How does a binder grip a surface where nonpolar side chains lie among charged ones, spread over strands and loops? It has to cover the greasy patches without leaving buried polar groups short of partners. That is the problem a CbrC family protein from Hymenobacter poses for a nanobody.

Target: METPPVFFYNPNAYKLGIIEAQTIVCECCGKTRPFRYTGNLYCEADPDDLCPWCIADGTAAAKYDGSFVADFEGINPNPNEASVQLSAASTAQVSSRTPGYASWQDDVWLGHCGEACIFLGYVGSQELAPIWNEVQPDAVASGWGEENIRDHMHKDGNMTGYLFRCQHCGQHRLHVDAN

Starting nanobody: EVQLVESGGGLVQPGGSLRLSCAASGFTLGDHDAIHWVRRAPGKGEELVARILLFNGATYYADSVKGRFTISADISKNTAYLQMNSLRVEDTAVYYCARIHFALDVDNLGSAGPHWGQGTLVTVSS

A model of the two together, with the target as the first chain:
């Protein structure tokens, strides 16, 4: 059995159920595979069953002219600073070769230190408490209410946090949305 | 309990070599970890010297050390290393290793690091 691919920018994809154990015939490559991608591919076609091998090697994005992420945001949490352009190499790797995450609105991939961040998973107030000082600027900037995020957000609730970590300095970044 | 212990520092003449070790305990180094070497010279801030991502072995080096320093890890010994060659006086610093964990453990985000060792002194002097 071929070893399933691992994703640098979404290292927890299997644990989070973004890639789930399910035998499929991959619509992209035609092979029988033991894993299925459960997220979105932003493209005109509507492929149903995609395997993680076709994500990792870029074949699915190329075949369907698609992207696994809706948008990128390198906004500095300090409101007096301009957005930072992320490297083309990191954004290309995320958009073409990394499984996306599920979100209430179109997903946004955060950056830091000029590169796309690593997506860690879904969080609420309880999970954020030990690192609150790191993510407070993002919570304020989100517009969803700092106290709501600090005290009343649940990782599986109507308002959800999406946790990222800078690949260079280890700073956590937080995206928040709601249905 | 996650612990990192640095060793291998000491006094060395310019042009010499040292190998620093960063021994991990309380966890096993794995694909979701990065090890950083950071140094702090007297009167200066922290400088990221080198980083290794254990997932794929990718490395980063500060421009000040490129070509002279090599970061590596030996998973079987649960240890990371910094080989420092062609040492210069300006490399004098306390060297720390740090672990950054990228797997989500939502119940233990405070345990994800960065976790720091206590440091090992490197002095480059005639």
């Amino acid at each position: 059995m071929e070893t399933p691919p691992v994703f640098f920018y979404n290292p927890n994809a299997y644990k989070l159920g973004i890639i789930e154990a399910q035998t499929i015939v991959c619509e992209c490559c035609g092979k029988t595979r033991p894993f299925r991608y459960t997220g979105n591919l932003y493209c005109e076609a509507d492929p149903d069953d995609l395997c993680p091998w076709c994500i990792a090697d870029g074949t699915a994005a190329a075949k369907y002219d698609g992207s696994f992420v809706a948008d990128f945001e390198g906004i500095n949490p300090n409101p007096n600073e301009a957005s930072v352009q992320l490297s083309a190499a990191s954004t290309a790797q995320v958009s073409s070769r990394t499984p996306g995450y599920a979100s209430w609105q179109d997903d946004v991939w955060l950056g830091h230190c000029g590169e796309a961040c690593i997506f860690l998973g879904y969080v609420g107030s309880q999970e954020l408490a030990p690192i609150w000082n790191e993510v407070q600027p993002d919570a304020v900037a989100s517009g969803w209410g700092e106290e709501n995020i600090r005290d009343h957000m649940h990782k599986d609730g109507n308002m959800t946090g999406y946790l990222f970590r800078c690949q260079h300095c280890g700073q956590h970044r937080l995206h928040v949305d709601a249905n | 309990e996650v612990q990192l212990v640095e060793s291998g520092g000491g006094l060395v003449q310019p042009g010499g070599s040292l190998r620093l070790s960063c021994a991990a305990s309380g966890f096993t180094l794995g694909d979701h970890d990065a090890i950083h070497w950071v140094r702090r010279a007297p009167g200066k801030g922290e400088e990221l010297v080198a980083r290794i991502l254990l997932f794929n072995g990718a490395t980063y080096y500060a421009d000040s050390v490129k070509g002279r320093f090599t970061i590596s890890a030996d998973i079987s010994k649960n240890t990371a290393y910094l080989q420092m060659n062609s040492l210069r006086v300006e490399d004098t610093a306390v060297y720390y290793c740090a672990r950054i964990h990228f797997a989500l453990d939502v119940d233990n985000l405070g345990s994800a690091g960065p976790h720091w060792g206590q440091g090992t002194l490197v002095t480059v002097s005639s």

All structures and changes in binding here are predictions, not measurements. Numbering runs sequentially along each chain and follows no antibody scheme. Each candidate is built on and compared with the reference, the best design so far, beginning with the starting nanobody.

Is binding lost with A103N?

Result: Yes, predicted binding declines. Ala103, in the binder's CDR3 loop, only grazes target Asn12, and with asparagine no reliable pose emerges. A larger, polar side chain may be hard to accommodate here.

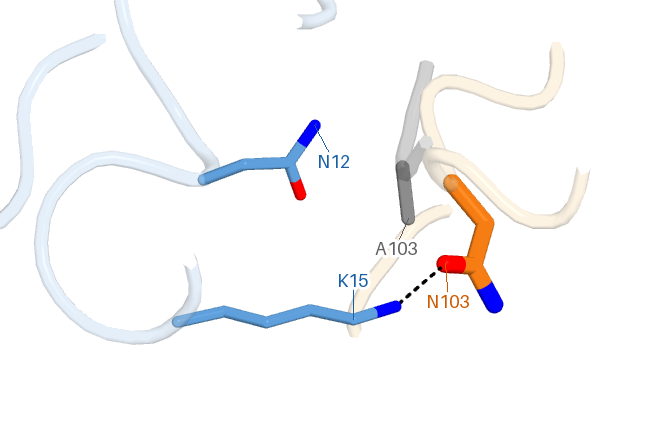
A103N, with the old side chain in gray, the new one in orange, and target Asn12 and Lys15 in blue. Only one of the repeated predictions is pictured each time, with dashes for its possible hydrogen bonds; the text follows the consensus of the predictions, so the two can differ.

Does L109M damage the interface?

Result: Yes, binding likely suffers. Leu109 in CDR3 rests against target Glu127, Ile131 and Leu163, whereas the methionine candidate cannot be placed with confidence. Both side chains are nonpolar, which suggests that leucine's branched shape matters.

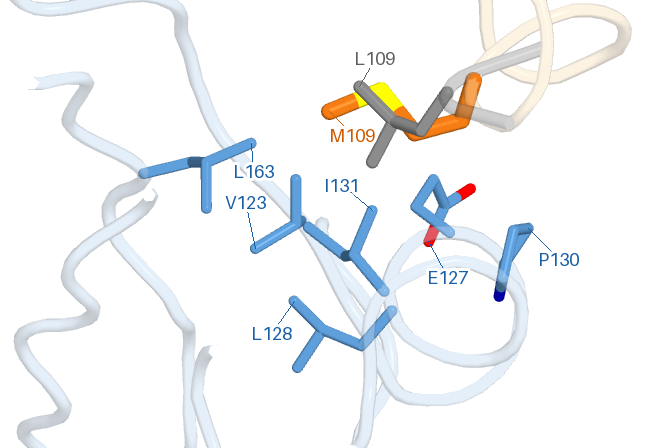
L109M among target Val123, Glu127, Ile131 and Leu163.

Does F102W+G110Y gain or lose affinity against the reference?

Result: It loses predicted affinity. In CDR3, Phe102 lies against target Ile118, Leu120 and Arg165, and Gly110 brushes target Pro130. The candidate has no dependable pose, and either added bulk could be responsible.

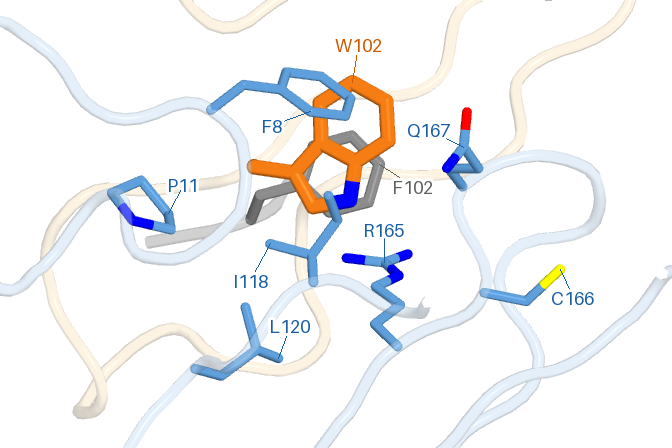
F102W with target Ile118, Leu120, Arg165 and Gln167.

Does A112V make this a weaker binder?

Result: Yes, a weaker binder is predicted. Ala112 in CDR3 hydrogen-bonds through its backbone to target Arg165. A larger side chain may hinder that close approach, though the valine candidate's pose is too uncertain to show it.

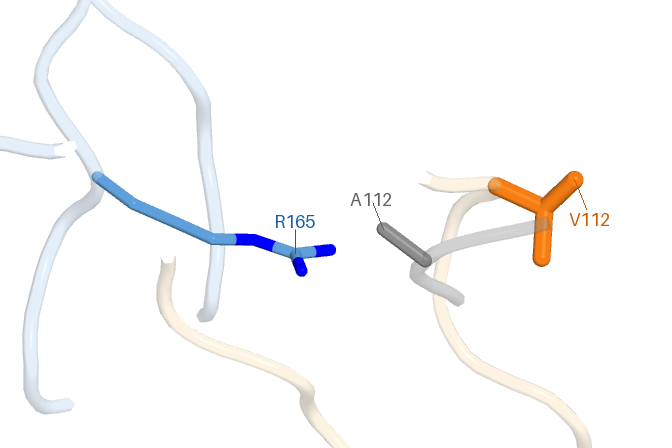
A112V laid onto the earlier design's pose, beside target Arg165.

Is binding lost with F55Y?

Result: No, a gain is predicted, and this candidate becomes the reference. Phe55 in CDR2 contacts target Val6, Phe7 and Phe8, while tyrosine keeps only Phe8. Binder Ile100 also loses its packing against target Arg165, and binder Gly113 its backbone hydrogen bond to that residue. These contacts do not explain the gain.

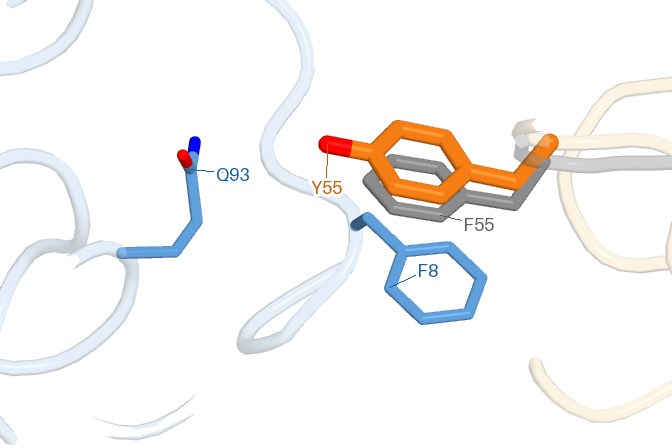
F55Y near target Phe8 and Gln93, with the old binder laid onto the new pose.

Would A34L+L104V harm the interface?

Result: No, it likely benefits binding, and both substitutions enter the reference. In CDR1, Ala34 has no lasting contact, while leucine just reaches target Gln167 and His168. In CDR3, Leu104 skims target Asn12 and Leu120, while valine makes a backbone hydrogen bond to that asparagine. Longer reach at one site or a better-seated backbone at the other could account for the gain.

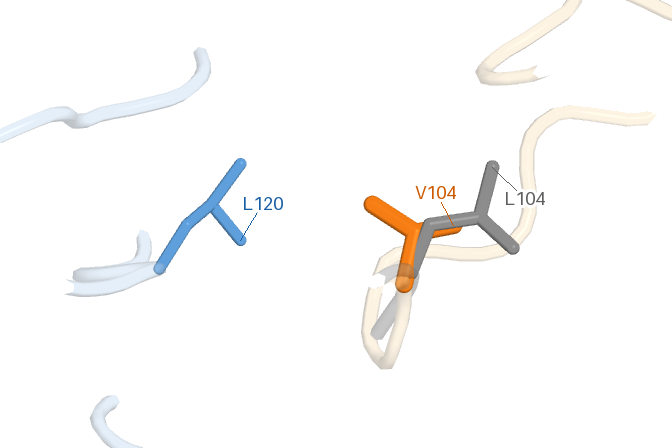
L104V beside target Leu120.

Does A112Y gain or lose affinity?

Result: It loses a great deal of predicted affinity. The backbone hydrogen bond from binder position 112 to target Arg165 gives way to a glancing contact. Binder His101 picks up a backbone bond to that arginine, but binder Val106 leaves target Gly121. Together with the valine candidate, this suggests that position 112 has little room.

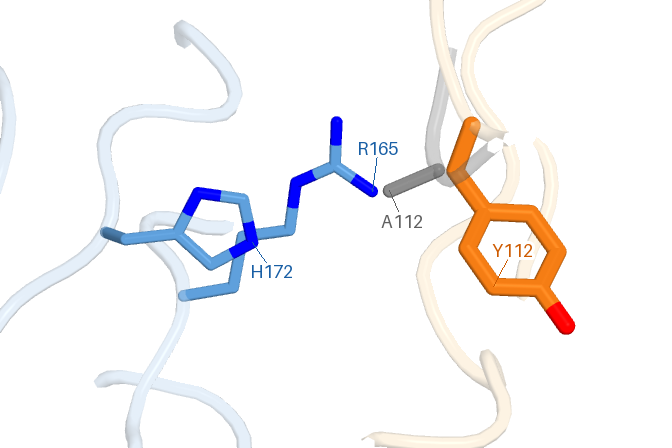
A112Y with target Arg165 and His172.

Is the binder weaker with H32Y+R51Y?

Result: Yes, far weaker by prediction. His32 in CDR1 hydrogen-bonds to the backbone of target Phe8 and leans on target Pro11, while Arg51 in CDR2 hydrogen-bonds to target His168. No trustworthy pose remains, perhaps because tyrosine cannot reproduce the bonding geometry at one or both sites.

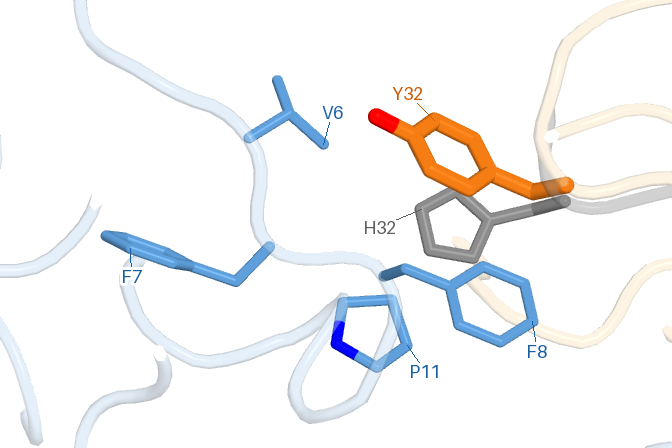
H32Y laid onto the earlier design's pose, with target Val6, Phe7, Phe8 and Pro11.

Is binding lost with F102Y+G110L?

Result: Yes, computed binding falls steeply. Binder Phe102 now sits against target Ile118, Arg165 and Gln167, with binder Gly110 still near target Pro130. Enlarging both again leaves the pose unresolved. The hydroxyl may fit poorly, or the loop may need glycine's flexibility, but this pair cannot tell us which.

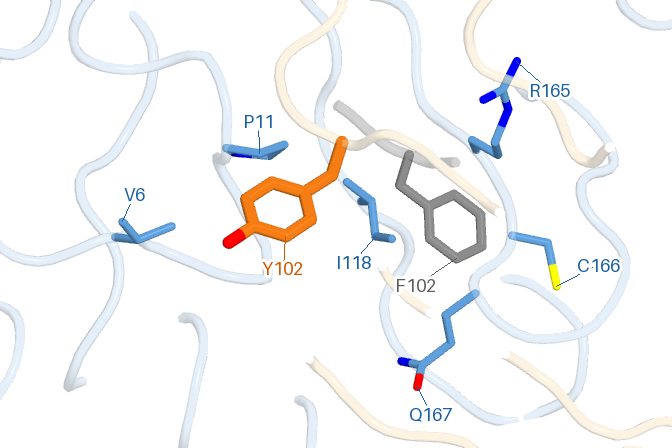
F102Y with target Pro11, Ile118, Arg165 and Gln167.

Does F102L+G113Q damage the interface?

Result: No, binding likely benefits, and this becomes the reference. Binder Leu102 keeps the ring's three partners, and both it and binder His101 gain backbone hydrogen bonds to target Arg165. Further along CDR3, Gln113 gives up glycine's faint contact with that arginine. The smaller leucine may let the backbone settle closer, although neither substitution is tested alone.

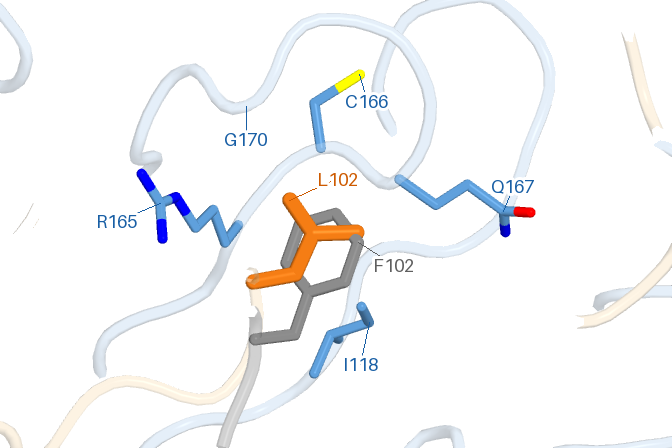
F102L with target Ile118, Arg165 and Gln167.

Does D31Q raise or lower affinity?

Result: Neither; predicted affinity is roughly conserved, and the reference keeps Asp31. Glutamine at this CDR1 position lies against target Phe8, which aspartate scarcely reaches. An added contact need not bring an advantage.

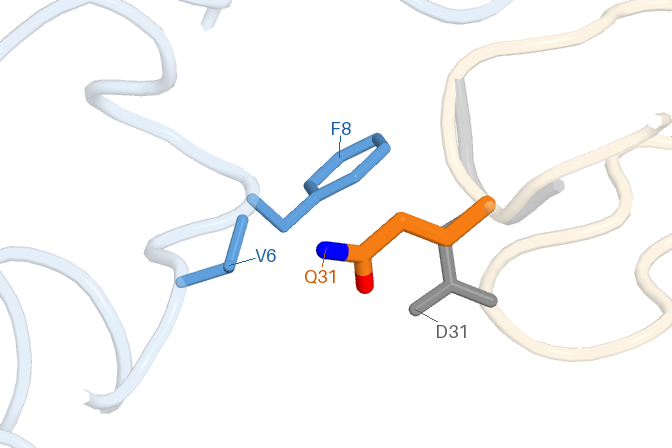
D31Q beside target Val6 and Phe8.

Does L102F+L109S make a weaker binder?

Result: Yes, a much weaker one is expected, with no settled pose. Binder position 102 returns to phenylalanine, and serine replaces the leucine that covers target Ile131 and Leu163. Earlier references dock with Phe102, so the loss of nonpolar surface at 109 is a plausible cause, though both substitutions may contribute.

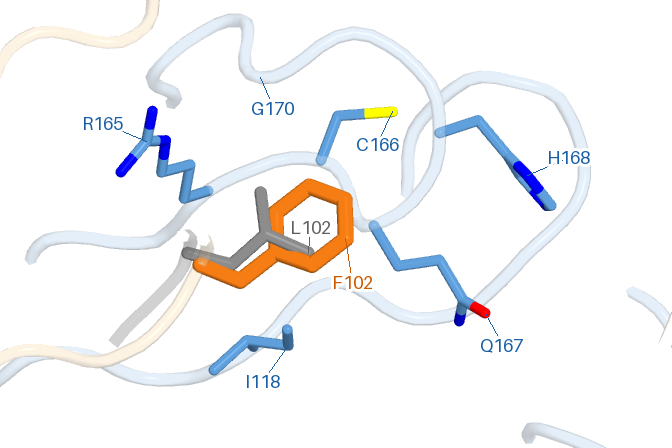
L102F with target Ile118, Arg165, Gln167 and His168.

Is binding lost with L53Y+Y55I?

Result: Yes, modelled binding declines sharply. In CDR2, Leu53 contacts target Phe8 and Gln167, whereas tyrosine hydrogen-bonds to target His168 instead. Binder Ile55 keeps target Phe8 but loses target Tyr9. The new bond apparently cannot offset these losses and others nearby: binder Arg51 no longer bonds to the backbone of target His168, and binder Leu102 stops packing against target Arg165.

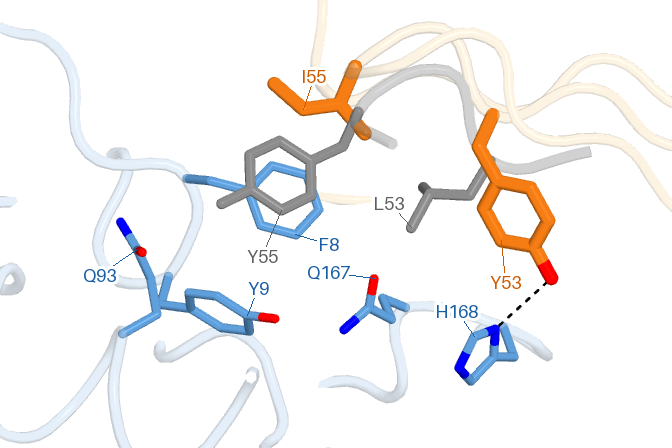
L53Y+Y55I with target Phe8, Tyr9, Gln167 and His168.

Would N56Y harm the interface?

Result: Yes, binding likely suffers. Asn56 in CDR2 lightly touches target Gln167, while tyrosine forms a hydrogen bond to target Tyr9. That looks like a good exchange, so the contacts leave the decline unexplained.

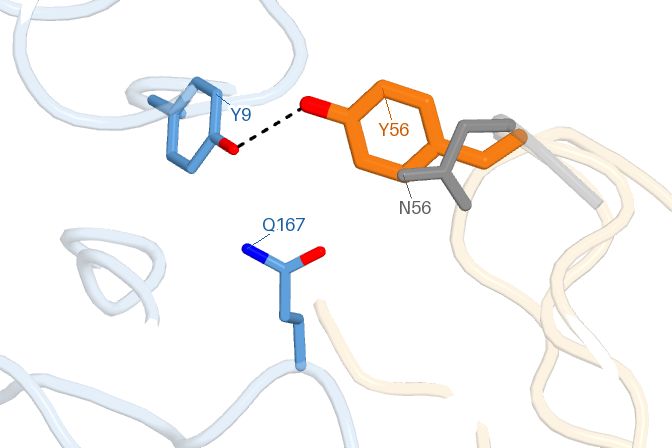
N56Y with target Tyr9 and Gln167.

Does R51T+L53H gain or lose affinity?

Result: It loses predicted affinity. Binder His53 retains leucine's packing and adds hydrogen bonds to target Gln167, but binder Thr51 loses arginine's hold on target His168. Threonine is probably too short, and the new bonds do not appear to compensate.

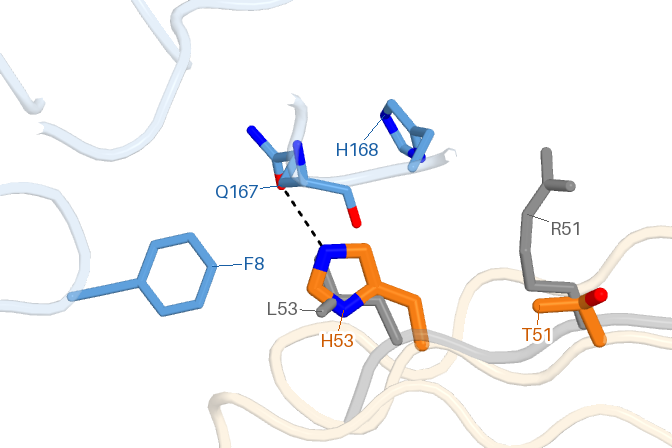
R51T+L53H with target Phe8, Gln167 and His168.

Is the binder weaker with H32D+R51T?

Result: Yes, it is predicted to be far weaker, and its placement is uncertain. Shorter side chains replace binder His32, which meets target Phe8 and Pro11, and binder Arg51, which holds target His168. This pair fares badly with both large and small replacements, suggesting that its particular interactions matter.

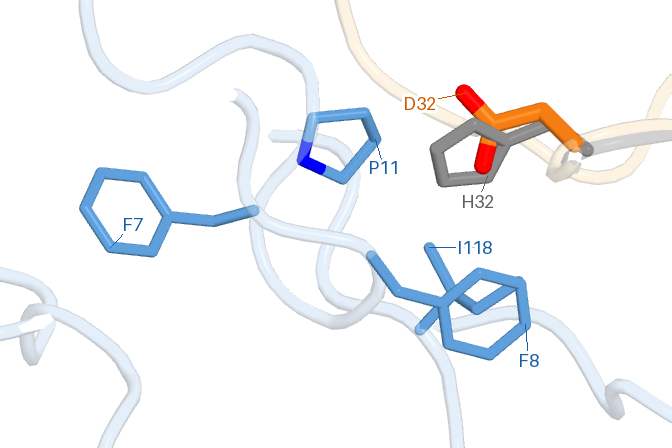
H32D laid onto the earlier design's pose, with target Phe7, Phe8, Pro11 and Ile118.

Is binding lost with L34V?

Result: No, predicted binding is about the same, and the reference keeps Leu34. Valine trades leucine's contact with target Cys169 for light touches on target Gln167 and His168. Binder His36 gains a hydrogen bond to the backbone of target His168 as binder Arg51 loses one, which may even things out.

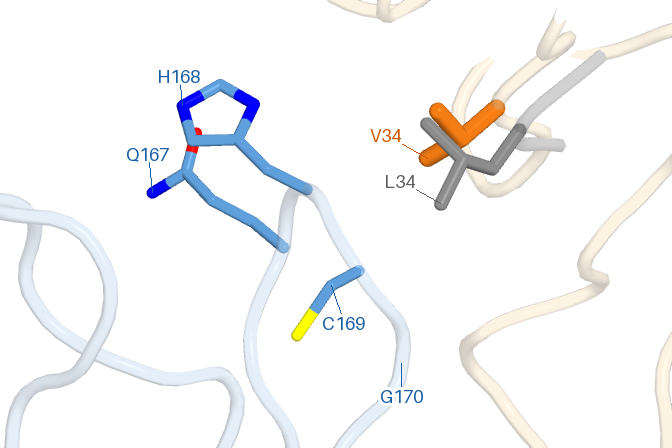
L34V with target Gln167, His168 and Cys169.

Does D31E+L109Y damage the interface?

Result: Yes, binding likely suffers badly. Binder Glu31 gains packing against target Phe8, and binder Tyr109 adds target Glu127 and Pro130 to leucine's partners, yet binder Val106 loses target Gly121. The larger ring may displace CDR3, although a cost from glutamate cannot be excluded.

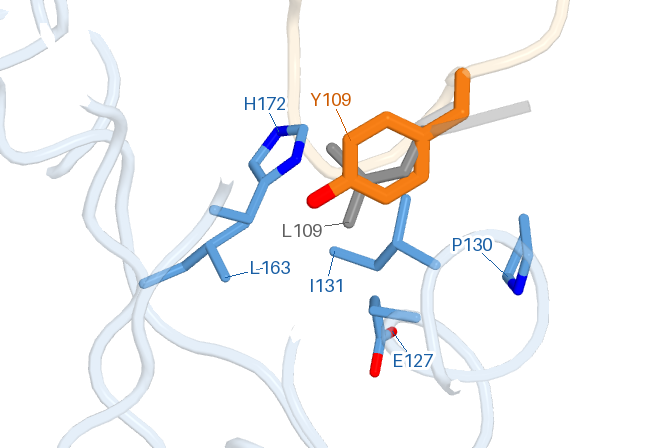
L109Y among target Glu127, Pro130, Ile131 and Leu163.

The best design overall carries A34L+F55Y+F102L+L104V+G113Q. Its interface is modelled with confidence, and it is predicted to bind far better than the starting nanobody.

Final sequence: EVQLVESGGGLVQPGGSLRLSCAASGFTLGDHDLIHWVRRAPGKGEELVARILLYNGATYYADSVKGRFTISADISKNTAYLQMNSLRVEDTAVYYCARIHLAVDVDNLGSAQPHWGQGTLVTVSS

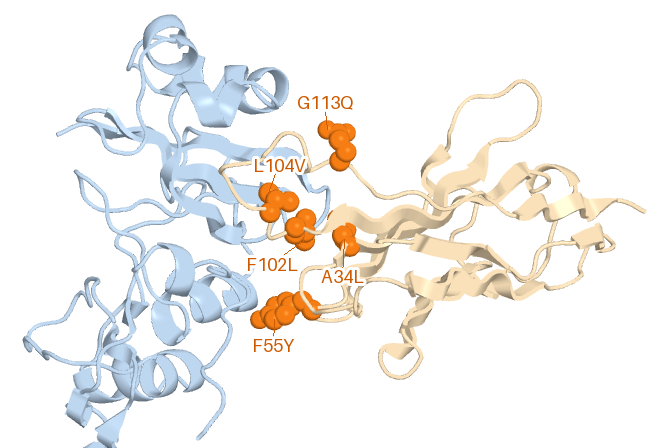
The whole final complex, with the target in pale blue, the binder in pale orange, and side chains that differ from the start as orange spheres.

What, then, does this target want from a binder? Along its strands, the predictions favor a close-lying CDR3 with compact nonpolar side chains: Leu102 against target Ile118, Val106 against target Leu120 and Val123, and Leu109 against target Ile131 and Leu163. Backbone hydrogen bonds tie binder His101, Leu102 and Ala112 to target Arg165, and binder Val104 to target Asn12, with alanine preferred at binder positions 103 and 112. Binder Asp105 and Asp107 form modelled salt bridges to target Lys15 and Lys155, respectively, though no candidate tests them.

At the target's loops, the predictions favor binder His32, Leu53 and Tyr55 around target Phe8, the long, hydrogen-bonding binder Arg51 at target His168, and either leucine or valine at binder position 34. They disfavor extra bulk at binder positions 103 and 112, tyrosine at 56, and every tested replacement of Leu109. On the evidence of paired substitutions, they also disfavor enlarging 102 and 110 together or replacing His32 and Arg51. Throughout, extra contacts alone are a poor guide to predicted affinity.